Interviewer: The target is a DUF4242 domain-containing protein from Natrialbaceae: MSEPELEDFLILRDLDEPLSGETFEAAAEGSVDAVQDLKDEGVGIRWVKSDVRTQQDGAVVGTVCHFQAEDEDTLYKHADRAGLPVTRIDRHGKTLANE

The starting binder is a nanobody: QVQLVESGGGLVQAGGSLRLSCAASGFTISDYRMYWYRQAPGKEREWVAAISSNGGSTRYADSVKGRFTISRDNAKNTVYLQMNSLKPEDTAVYYCNVKQYERYGRSIDYWGQGTQVTVSA

The predicted pose of the binder on its target:
């Protein structure tokens, strides 16, 4: 069975206030559950990875998340269901790396 | 205006059961993950349970696993907490909660006014 055609997005999420790593990990459970719910409803979405942004003391200030989704509106739906902010959504281009 | 109204609390003997309800208005709960928290006198508010937007996933604090069940009826815009095998340490004010984000990343936690649960020995 073929999967829906998905596009790659980068999502910037800025938290209002820094959270401890433990508190943030609990908040990220909402994203896991939201992805599963959307998949069960037949919505094309896949969480590829997230890079967590922190202060020097380890407190989380936000993320940059790589998702594959049908469209940008799907990512806003995911965010609402996950209880996570969306500051900006951009298309994911190439990764540049110094190997 | 987002409002959450809890009901169903009361006095119950240890080992007994209660079912709490949280009626939501001003938004459609089917779009959101929903939570129960509780706060005992002199203690900080603690998380109890969470349920995903369509009910497909539930999560519980270790202290209540196997005894409490969170559920939702999205058609009635209502969330429930079934509490079985109640213990005196479950005595607390129980709160329903939803977290919403505005477009610019500001978070707003909405809380109900709470319902008192008292479990006597």
């Amino acid at each position: 069975m073929s999967e829906p055609e998905l596009e790659d997005f980068l999502i910037l999420r800025d938290l209002d206030e820094p959270l401890s790593g433990e508190t943030f990990e609990a908040a990220a459970e909402g994203s896991v559950d939201a992805v599963q719910d959307l998949k069960d409803e037949g919505v094309g979405i896949r969480w590829v990875k997230s890079d967590v942004r922190t202060q020097q003391d380890g407190a989380v200030v936000g993320t940059v998340c790589h998702f594959q989704a049908e469209d940008e509106d799907t990512l806003y739906k995911h965010a609402d269901r996950a209880g996570l902010p969306v500051t900006r959504i951009d298309r994911h281009g190439k990764t540049l790396a110094n190997e | 205006q987002v409002q959450l109204v809890e009901s169903g609390g009361g006095l119950v003997q240890a080992g007994g059961s209660l079912r709490l309800s949280c009626a939501a208005s001003g938004f459609t709960i089917s779009d959101y993950r929903m939570y129960w928290y509780r706060q005992a006198p002199g203690k900080e508010r603690e998380w109890v349970a969470a349920i995903s937007s369509n009910g497909g996933s539930t999560r519980y604090a270790d202290s209540v696993k196997g005894r409490f069940t969170i559920s939702r009826d999205n058609a009635k815009n209502t969330v429930y907490l079934q509490m079985n095998s109640l213990k005196p340490e479950d005595t607390a004010v129980y709160y329903c909660n939803v977290k919403q984000y505005e477009r610019y990343g500001r978070s707003i936690d909405y809380w109900g006014q709470g319902t008192q649960v008292t479990v006597s020995a």

Where do they meet?

Designer: On acidic helices and a neighbouring loop of the target. With each chain numbered sequentially, the binder's CDR1 loop sets Tyr32 against target Asp80 and pairs Arg33 with target Asp33. CDR2 meets target Glu29, Asp33, Asp37, Glu41 and Arg81, while Tyr101 of CDR3 rests on the target's Gly83–Pro85 loop. All structures and binding outcomes here are computed rather than measured.

Interviewer: What does the first step, S30Y+R103A, do?

Designer: Predicted binding is greatly reduced. Binder Ser30 only grazes target Arg81, as binder Arg103 does target Val86, and the variant cannot be placed reliably. Such faint contacts don't explain the loss.

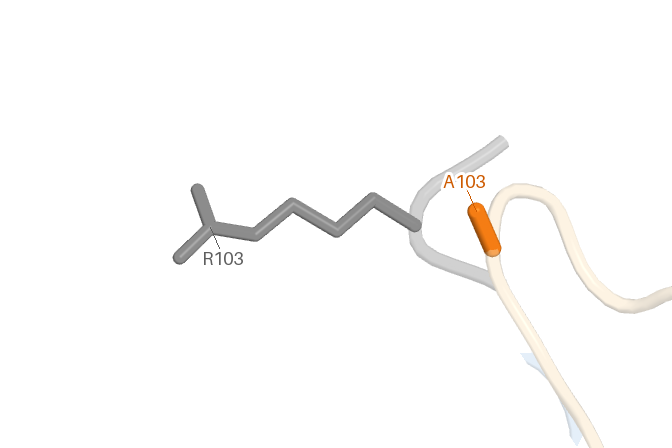
R103A, with no target residue near enough to draw; close-ups show old side chains gray, new ones orange and target residues blue. Dashes in these pictures mark polar contacts in a single prediction; the description keeps to bonds found in a majority of the models.

Interviewer: And S53Q, in CDR2?

Designer: It is predicted to bind far worse. The serine hydrogen-bonds to target Asp37 and Arg81, whereas glutamine yields no dependable pose. The longer side chain probably doesn't fit between them.

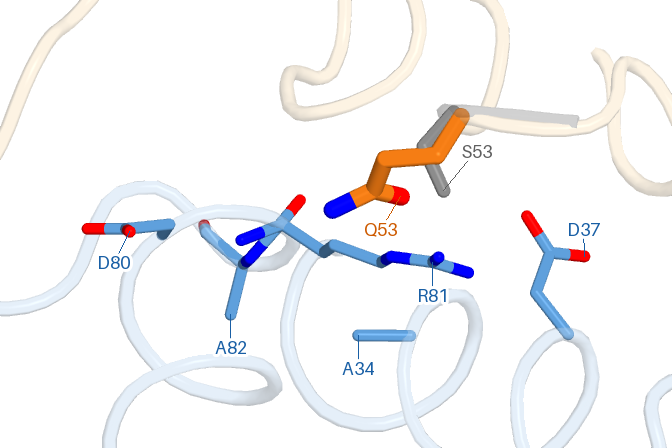
S53Q overlaid on the earlier pose, with target Asp37 and Arg81.

Interviewer: What about N54K+G55D?

Designer: That is a far poorer predicted binder, with no trustworthy placement. Binder Asn54 hydrogen-bonds to target Asp37 and Glu41, and binder Gly55 brushes that aspartate. An added acid might be repelled there, but either mutation could be responsible.

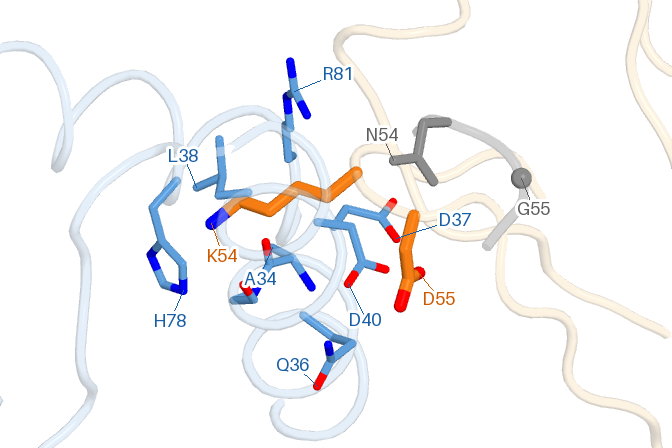
N54K+G55D overlaid on the earlier pose, with target Asp37, Asp40 and Arg81.

Interviewer: How does R59K+G105P fare?

Designer: Predicted binding is reduced. Binder Arg59 forms salt bridges with target Glu29 and Asp33, while binder Gly105 skims target Pro85 and Val86. The new contacts are uncertain. Lysine may bridge two acids less well, or proline may distort CDR3.

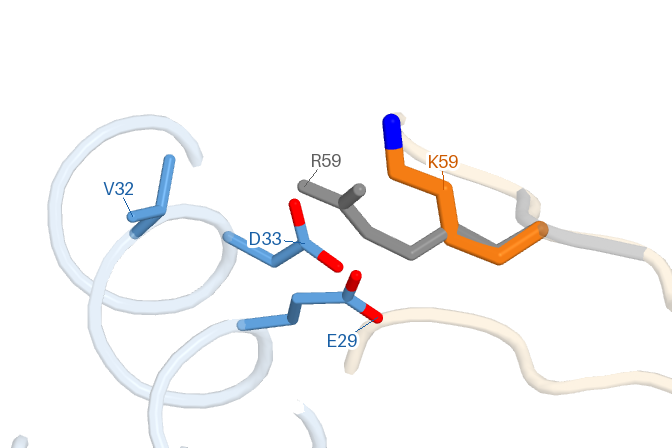
R59K overlaid on the earlier pose, with target Glu29 and Asp33.

Interviewer: What happens with Y32K, in CDR1?

Designer: Predicted binding is essentially unchanged, so the starting design stays. The ring's packing against target Asp80 gives way to a salt bridge with it, apparently an even trade.

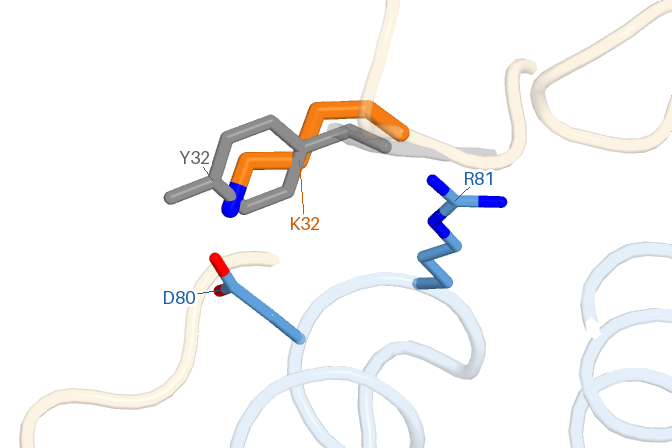
Y32K with target Asp80 and Arg81.

Interviewer: And N54S?

Designer: Predicted binding is improved, making this the best design so far. Serine keeps the backbone hydrogen bond to target Asp37 and adds one from its hydroxyl, giving up the bond to target Glu41. Elsewhere, binder Ser52 gains packing against target Asp33, and binder Tyr101 gains hydrogen bonds to target Asp80 and Gly83. The shorter side chain may let the nanobody settle closer.

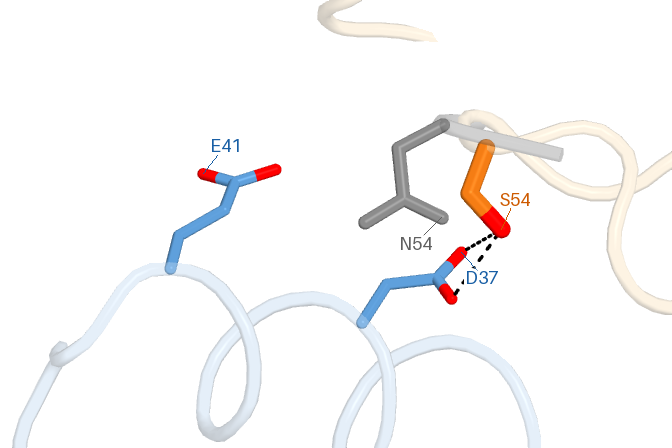
N54S with target Asp37 and Glu41.

Interviewer: What does K99F do on that background?

Designer: It is predicted to be very damaging. This CDR3 lysine hardly reaches target Asp80, and the variant has no reliable pose. The contacts offer little explanation, though a rigid ring may be too bulky here.

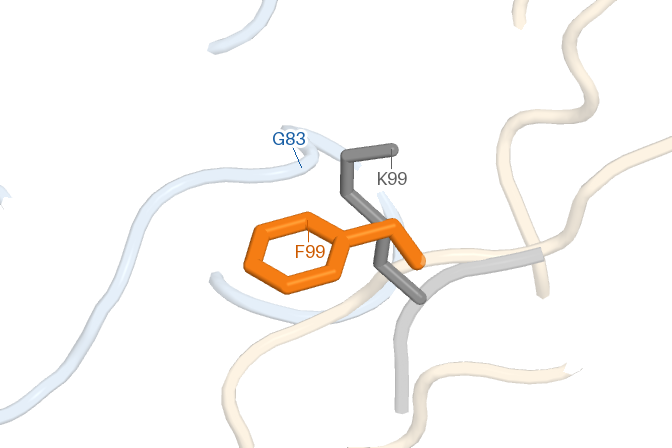
K99F overlaid on the earlier pose, with target Gly83.

Interviewer: How about D31E, in CDR1?

Designer: It is a better predicted binder and is carried forward. The backbone hydrogen bond to target Arg81 remains, joined by a salt bridge, presumably because glutamate reaches one carbon further. Binder Arg103 also gains contact with target Glu72.

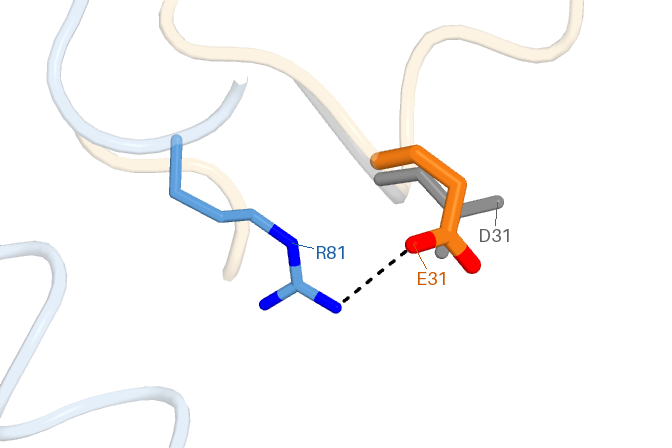
D31E with target Arg81.

Interviewer: What comes of R33Y+S54K?

Designer: Predicted binding is about the same, and the pair is not kept. Binder Arg33 lies against target Gly30 and Ala82 and pairs with target Asp33. Tyrosine loses that salt bridge and lies along target Arg81, Ala82 and Gly83, retaining a backbone bond to target Asp80.

Binder Lys54 trades serine's hydrogen bonds to target Asp37 for packing and a salt bridge with target Glu41, but sits near the positive target Arg81. Binder Glu31 loses its bonds to that arginine. Gains and losses seem to cancel.

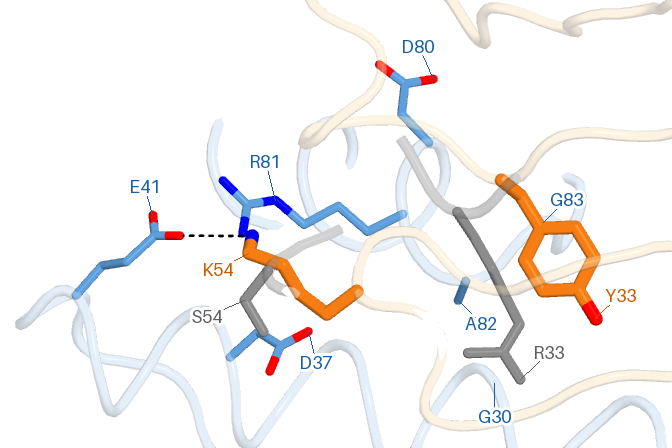
R33Y+S54K with target Asp37, Glu41 and Asp80 through Gly83.

Interviewer: And R33Y+K99I?

Designer: This pair is predicted to be advantageous and joins N54S and D31E in the best design so far. Binder Tyr33 again covers target Arg81 through Gly83. Binder Lys99 rests against target Gly83 before the change, whereas isoleucine only brushes target Asp80.

Binder Ser52 gains a hydrogen bond to target Asp33, and binder Ser53 now bonds to target Arg81 backbone to backbone, although binder Glu31 lets go of that arginine. Isoleucine may leave the tyrosine more room, but neither mutation appears alone, so the credit belongs to the pair.

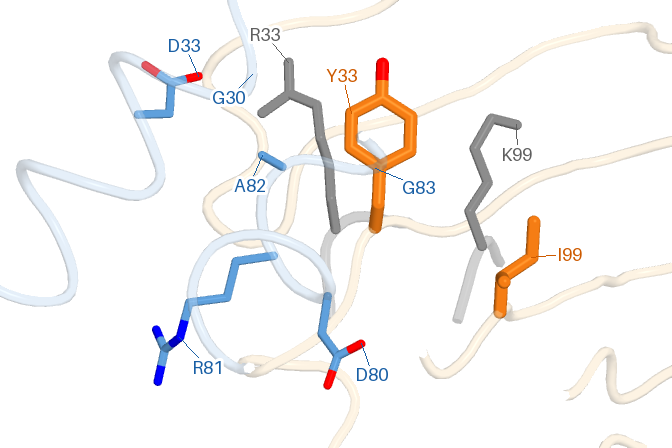
R33Y+K99I with target Asp33 and Asp80 through Gly83.

Interviewer: What does Y32E do from there?

Designer: Predicted binding is sharply reduced. The tyrosine leans on target Asp80, and glutamate leaves no convincing pose. Since lysine is tolerated in the earlier step, repulsion between the acids is a plausible cause.

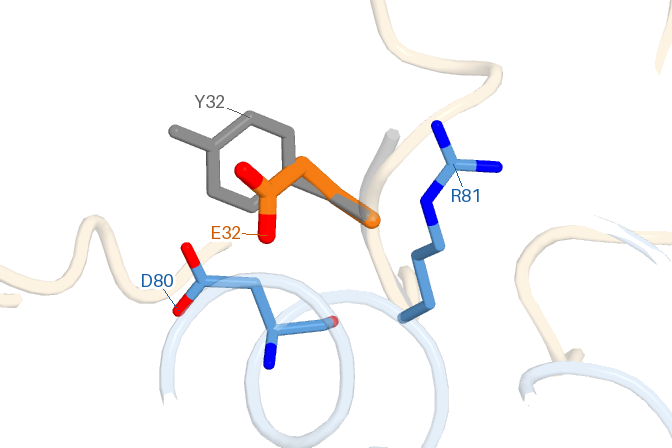
Y32E overlaid on the earlier pose, with target Asp80 and Arg81.

Interviewer: And Y32A?

Designer: It is predicted to bind much worse. Alanine scarcely reaches target Asp80, while binder Ser53 loses its backbone bond to target Arg81 and binder Ser57 its packing against target Glu29. The position seems to need length without negative charge.

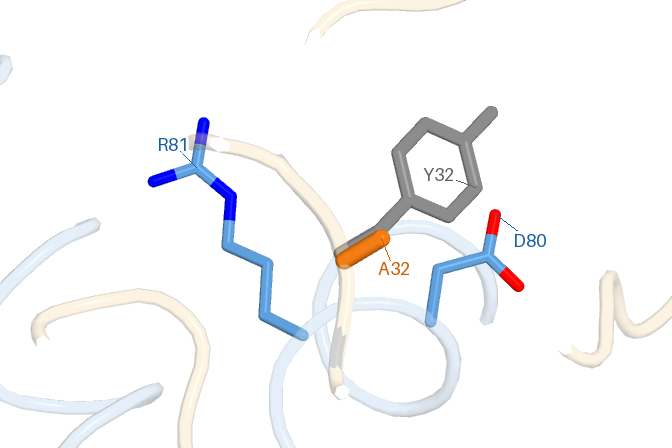
Y32A with target Asp80 and Arg81.

Interviewer: How does G56D fare, in CDR2?

Designer: It is a much poorer predicted binder. The glycine lightly touches target Asp33, and the variant's placement is uncertain. Aspartate may repel that acid or strain a turn that needs glycine's flexibility.

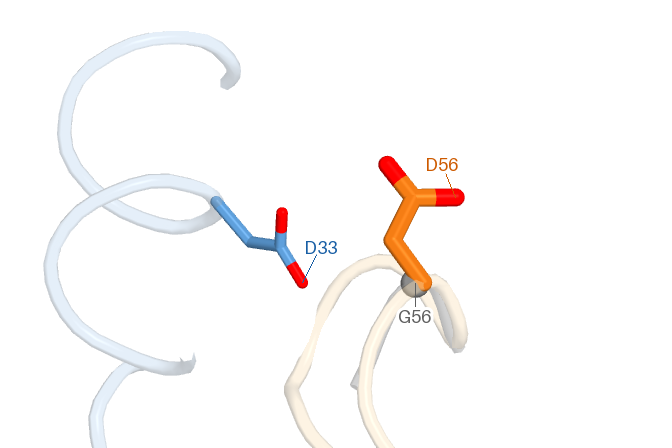
G56D overlaid on the earlier pose, with target Asp33.

Interviewer: What about Y101G, in CDR3?

Designer: That is predicted to be severely damaging. The tyrosine covers target Ala79, Gly83, Leu84 and Pro85, and its backbone bonds to target Asp80. No credible pose emerges with glycine, which presumably removes the packing and loosens the loop.

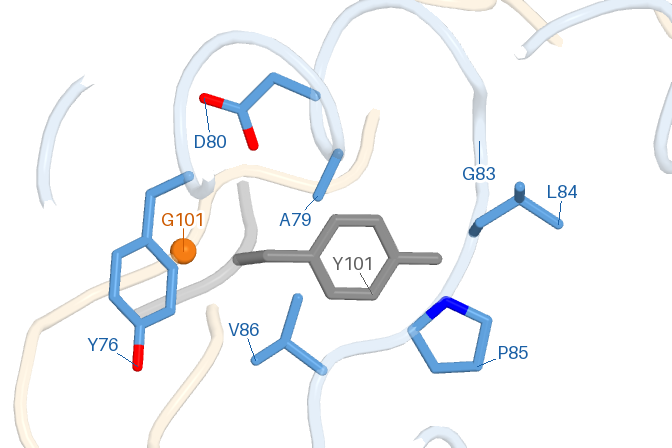
Y101G overlaid on the earlier pose, with target Ala79 and Gly83 through Val86.

Interviewer: And Y104W?

Designer: Predicted binding is greatly reduced, with no settled pose. This CDR3 tyrosine only skims target Tyr76 and Thr87, so its contacts don't account for the result.

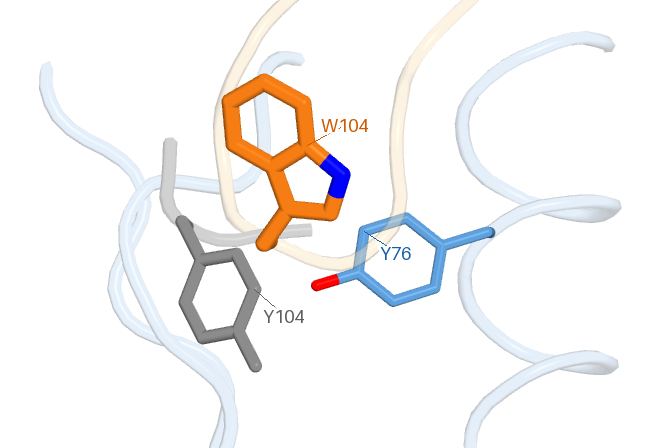
Y104W overlaid on the earlier pose, with target Tyr76.

Interviewer: What happens with Y101W?

Designer: It is predicted to bind worse. Tryptophan keeps most of tyrosine's contacts and adds a hydrogen bond to the backbone of target Leu84, but loses the packing against target Gly83. The larger ring may fit this loop less closely.

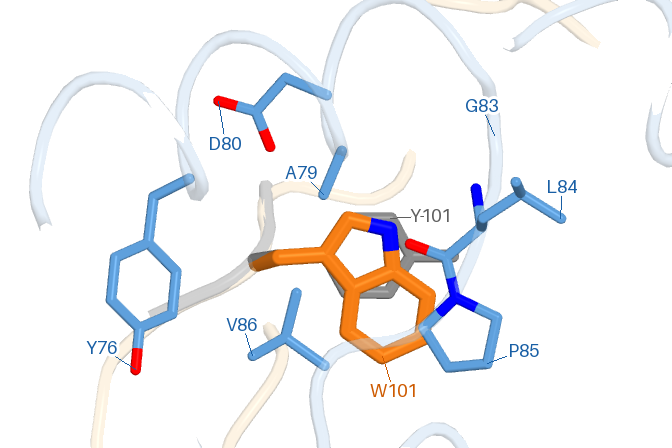
Y101W with target Ala79 and Gly83 through Val86.

Interviewer: How about S53T+E102Y?

Designer: The pair makes a far poorer predicted binder that cannot be placed with confidence. Binder Ser53 sits against target Arg81, while binder Glu102 just grazes target Tyr76 and Val86. Crowding by threonine's methyl would agree with S53Q, but the two mutations aren't separated.

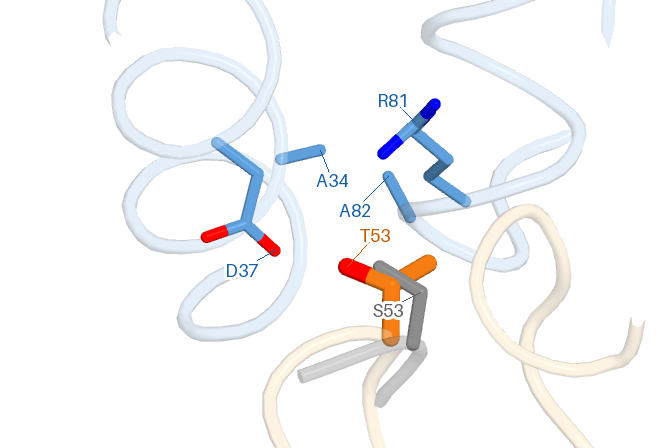
S53T overlaid on the earlier pose, with target Asp37 and Arg81.

Interviewer: What does Y33N do?

Designer: Predicted binding is strongly reduced, and the pose becomes unreliable. Asparagine is probably too small to replace the ring's packing along target Arg81 through Gly83, and it lacks the charge of the original arginine.

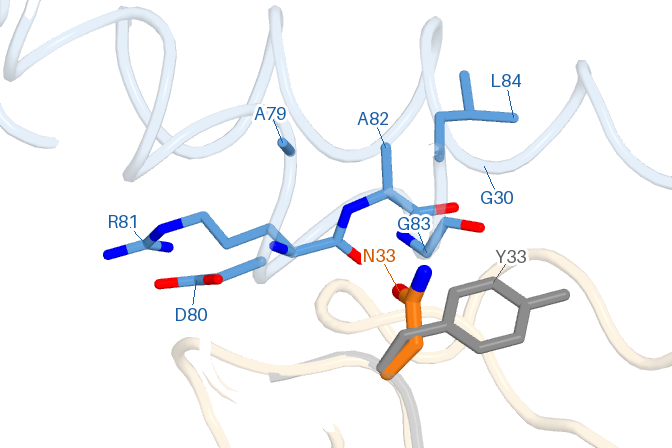
Y33N overlaid on the earlier pose, with target Asp80 through Gly83.

Interviewer: And Y101N?

Designer: It is a poorer predicted binder. Asparagine hydrogen-bonds to target Asp80 and the backbones of target Leu84 and Val86, but loses the ring's packing against target Ala79, Gly83 and Leu84. Binder Glu31 regains its salt bridge, while several CDR2 contacts go. The added polar bonds apparently don't compensate.

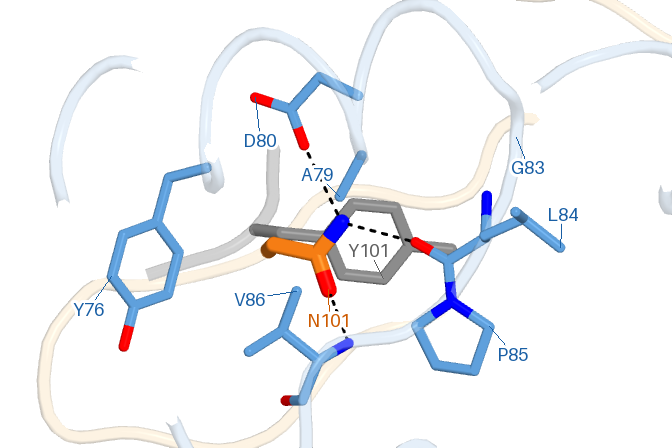
Y101N with target Asp80 and Gly83 through Val86.

Interviewer: Which design comes out best overall?

Designer: The one carrying D31E+R33Y+N54S+K99I. It is predicted to bind far better than the start, with moderate confidence in its modelled interface. Its sequence is: QVQLVESGGGLVQAGGSLRLSCAASGFTISEYYMYWYRQAPGKEREWVAAISSSGGSTRYADSVKGRFTISRDNAKNTVYLQMNSLKPEDTAVYYCNVIQYERYGRSIDYWGQGTQVTVSA

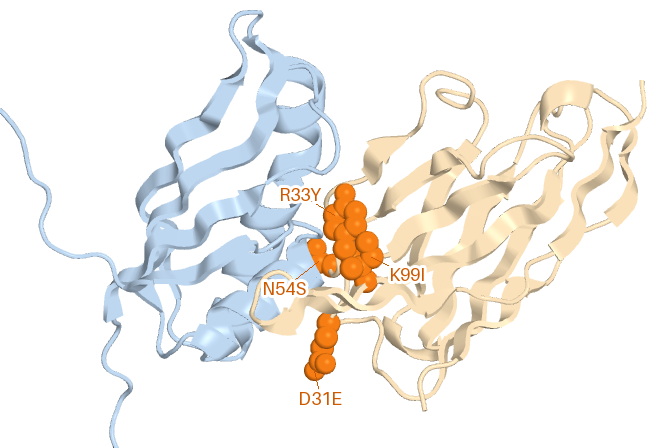
The final complex, with the target pale blue, the binder pale orange and side chains that differ from the start as orange spheres.

Interviewer: So what does this target want from a binder?

Designer: The predictions favor aromatic packing along target Ala79 through Pro85, supplied by binder Tyr32, Tyr33 and Tyr101 and secured by backbone hydrogen bonds. At binder position 101, tyrosine beats the larger and smaller replacements tried. Position 32 also tolerates lysine, at least in the starting design.

In CDR2, they favor small polar residues: serines at 52 and 57 beside target Asp33, at 53 against target Arg81, and at 54. In CDR3, Arg103 ends up paired with target Glu72 and Asp73, and Gly105 bonds to the backbone of target Thr87. Binder Glu31 is favored when introduced, though its salt bridge doesn't persist, and binder Ile99 is supported only together with Tyr33.

The changes to avoid in the binder are acids at 32 or 56, which face target acids, small side chains at 32 or 33, extra bulk at 53, phenylalanine at 99 and tryptophan at 104. Even positions that hardly touch the target can matter greatly to predicted binding.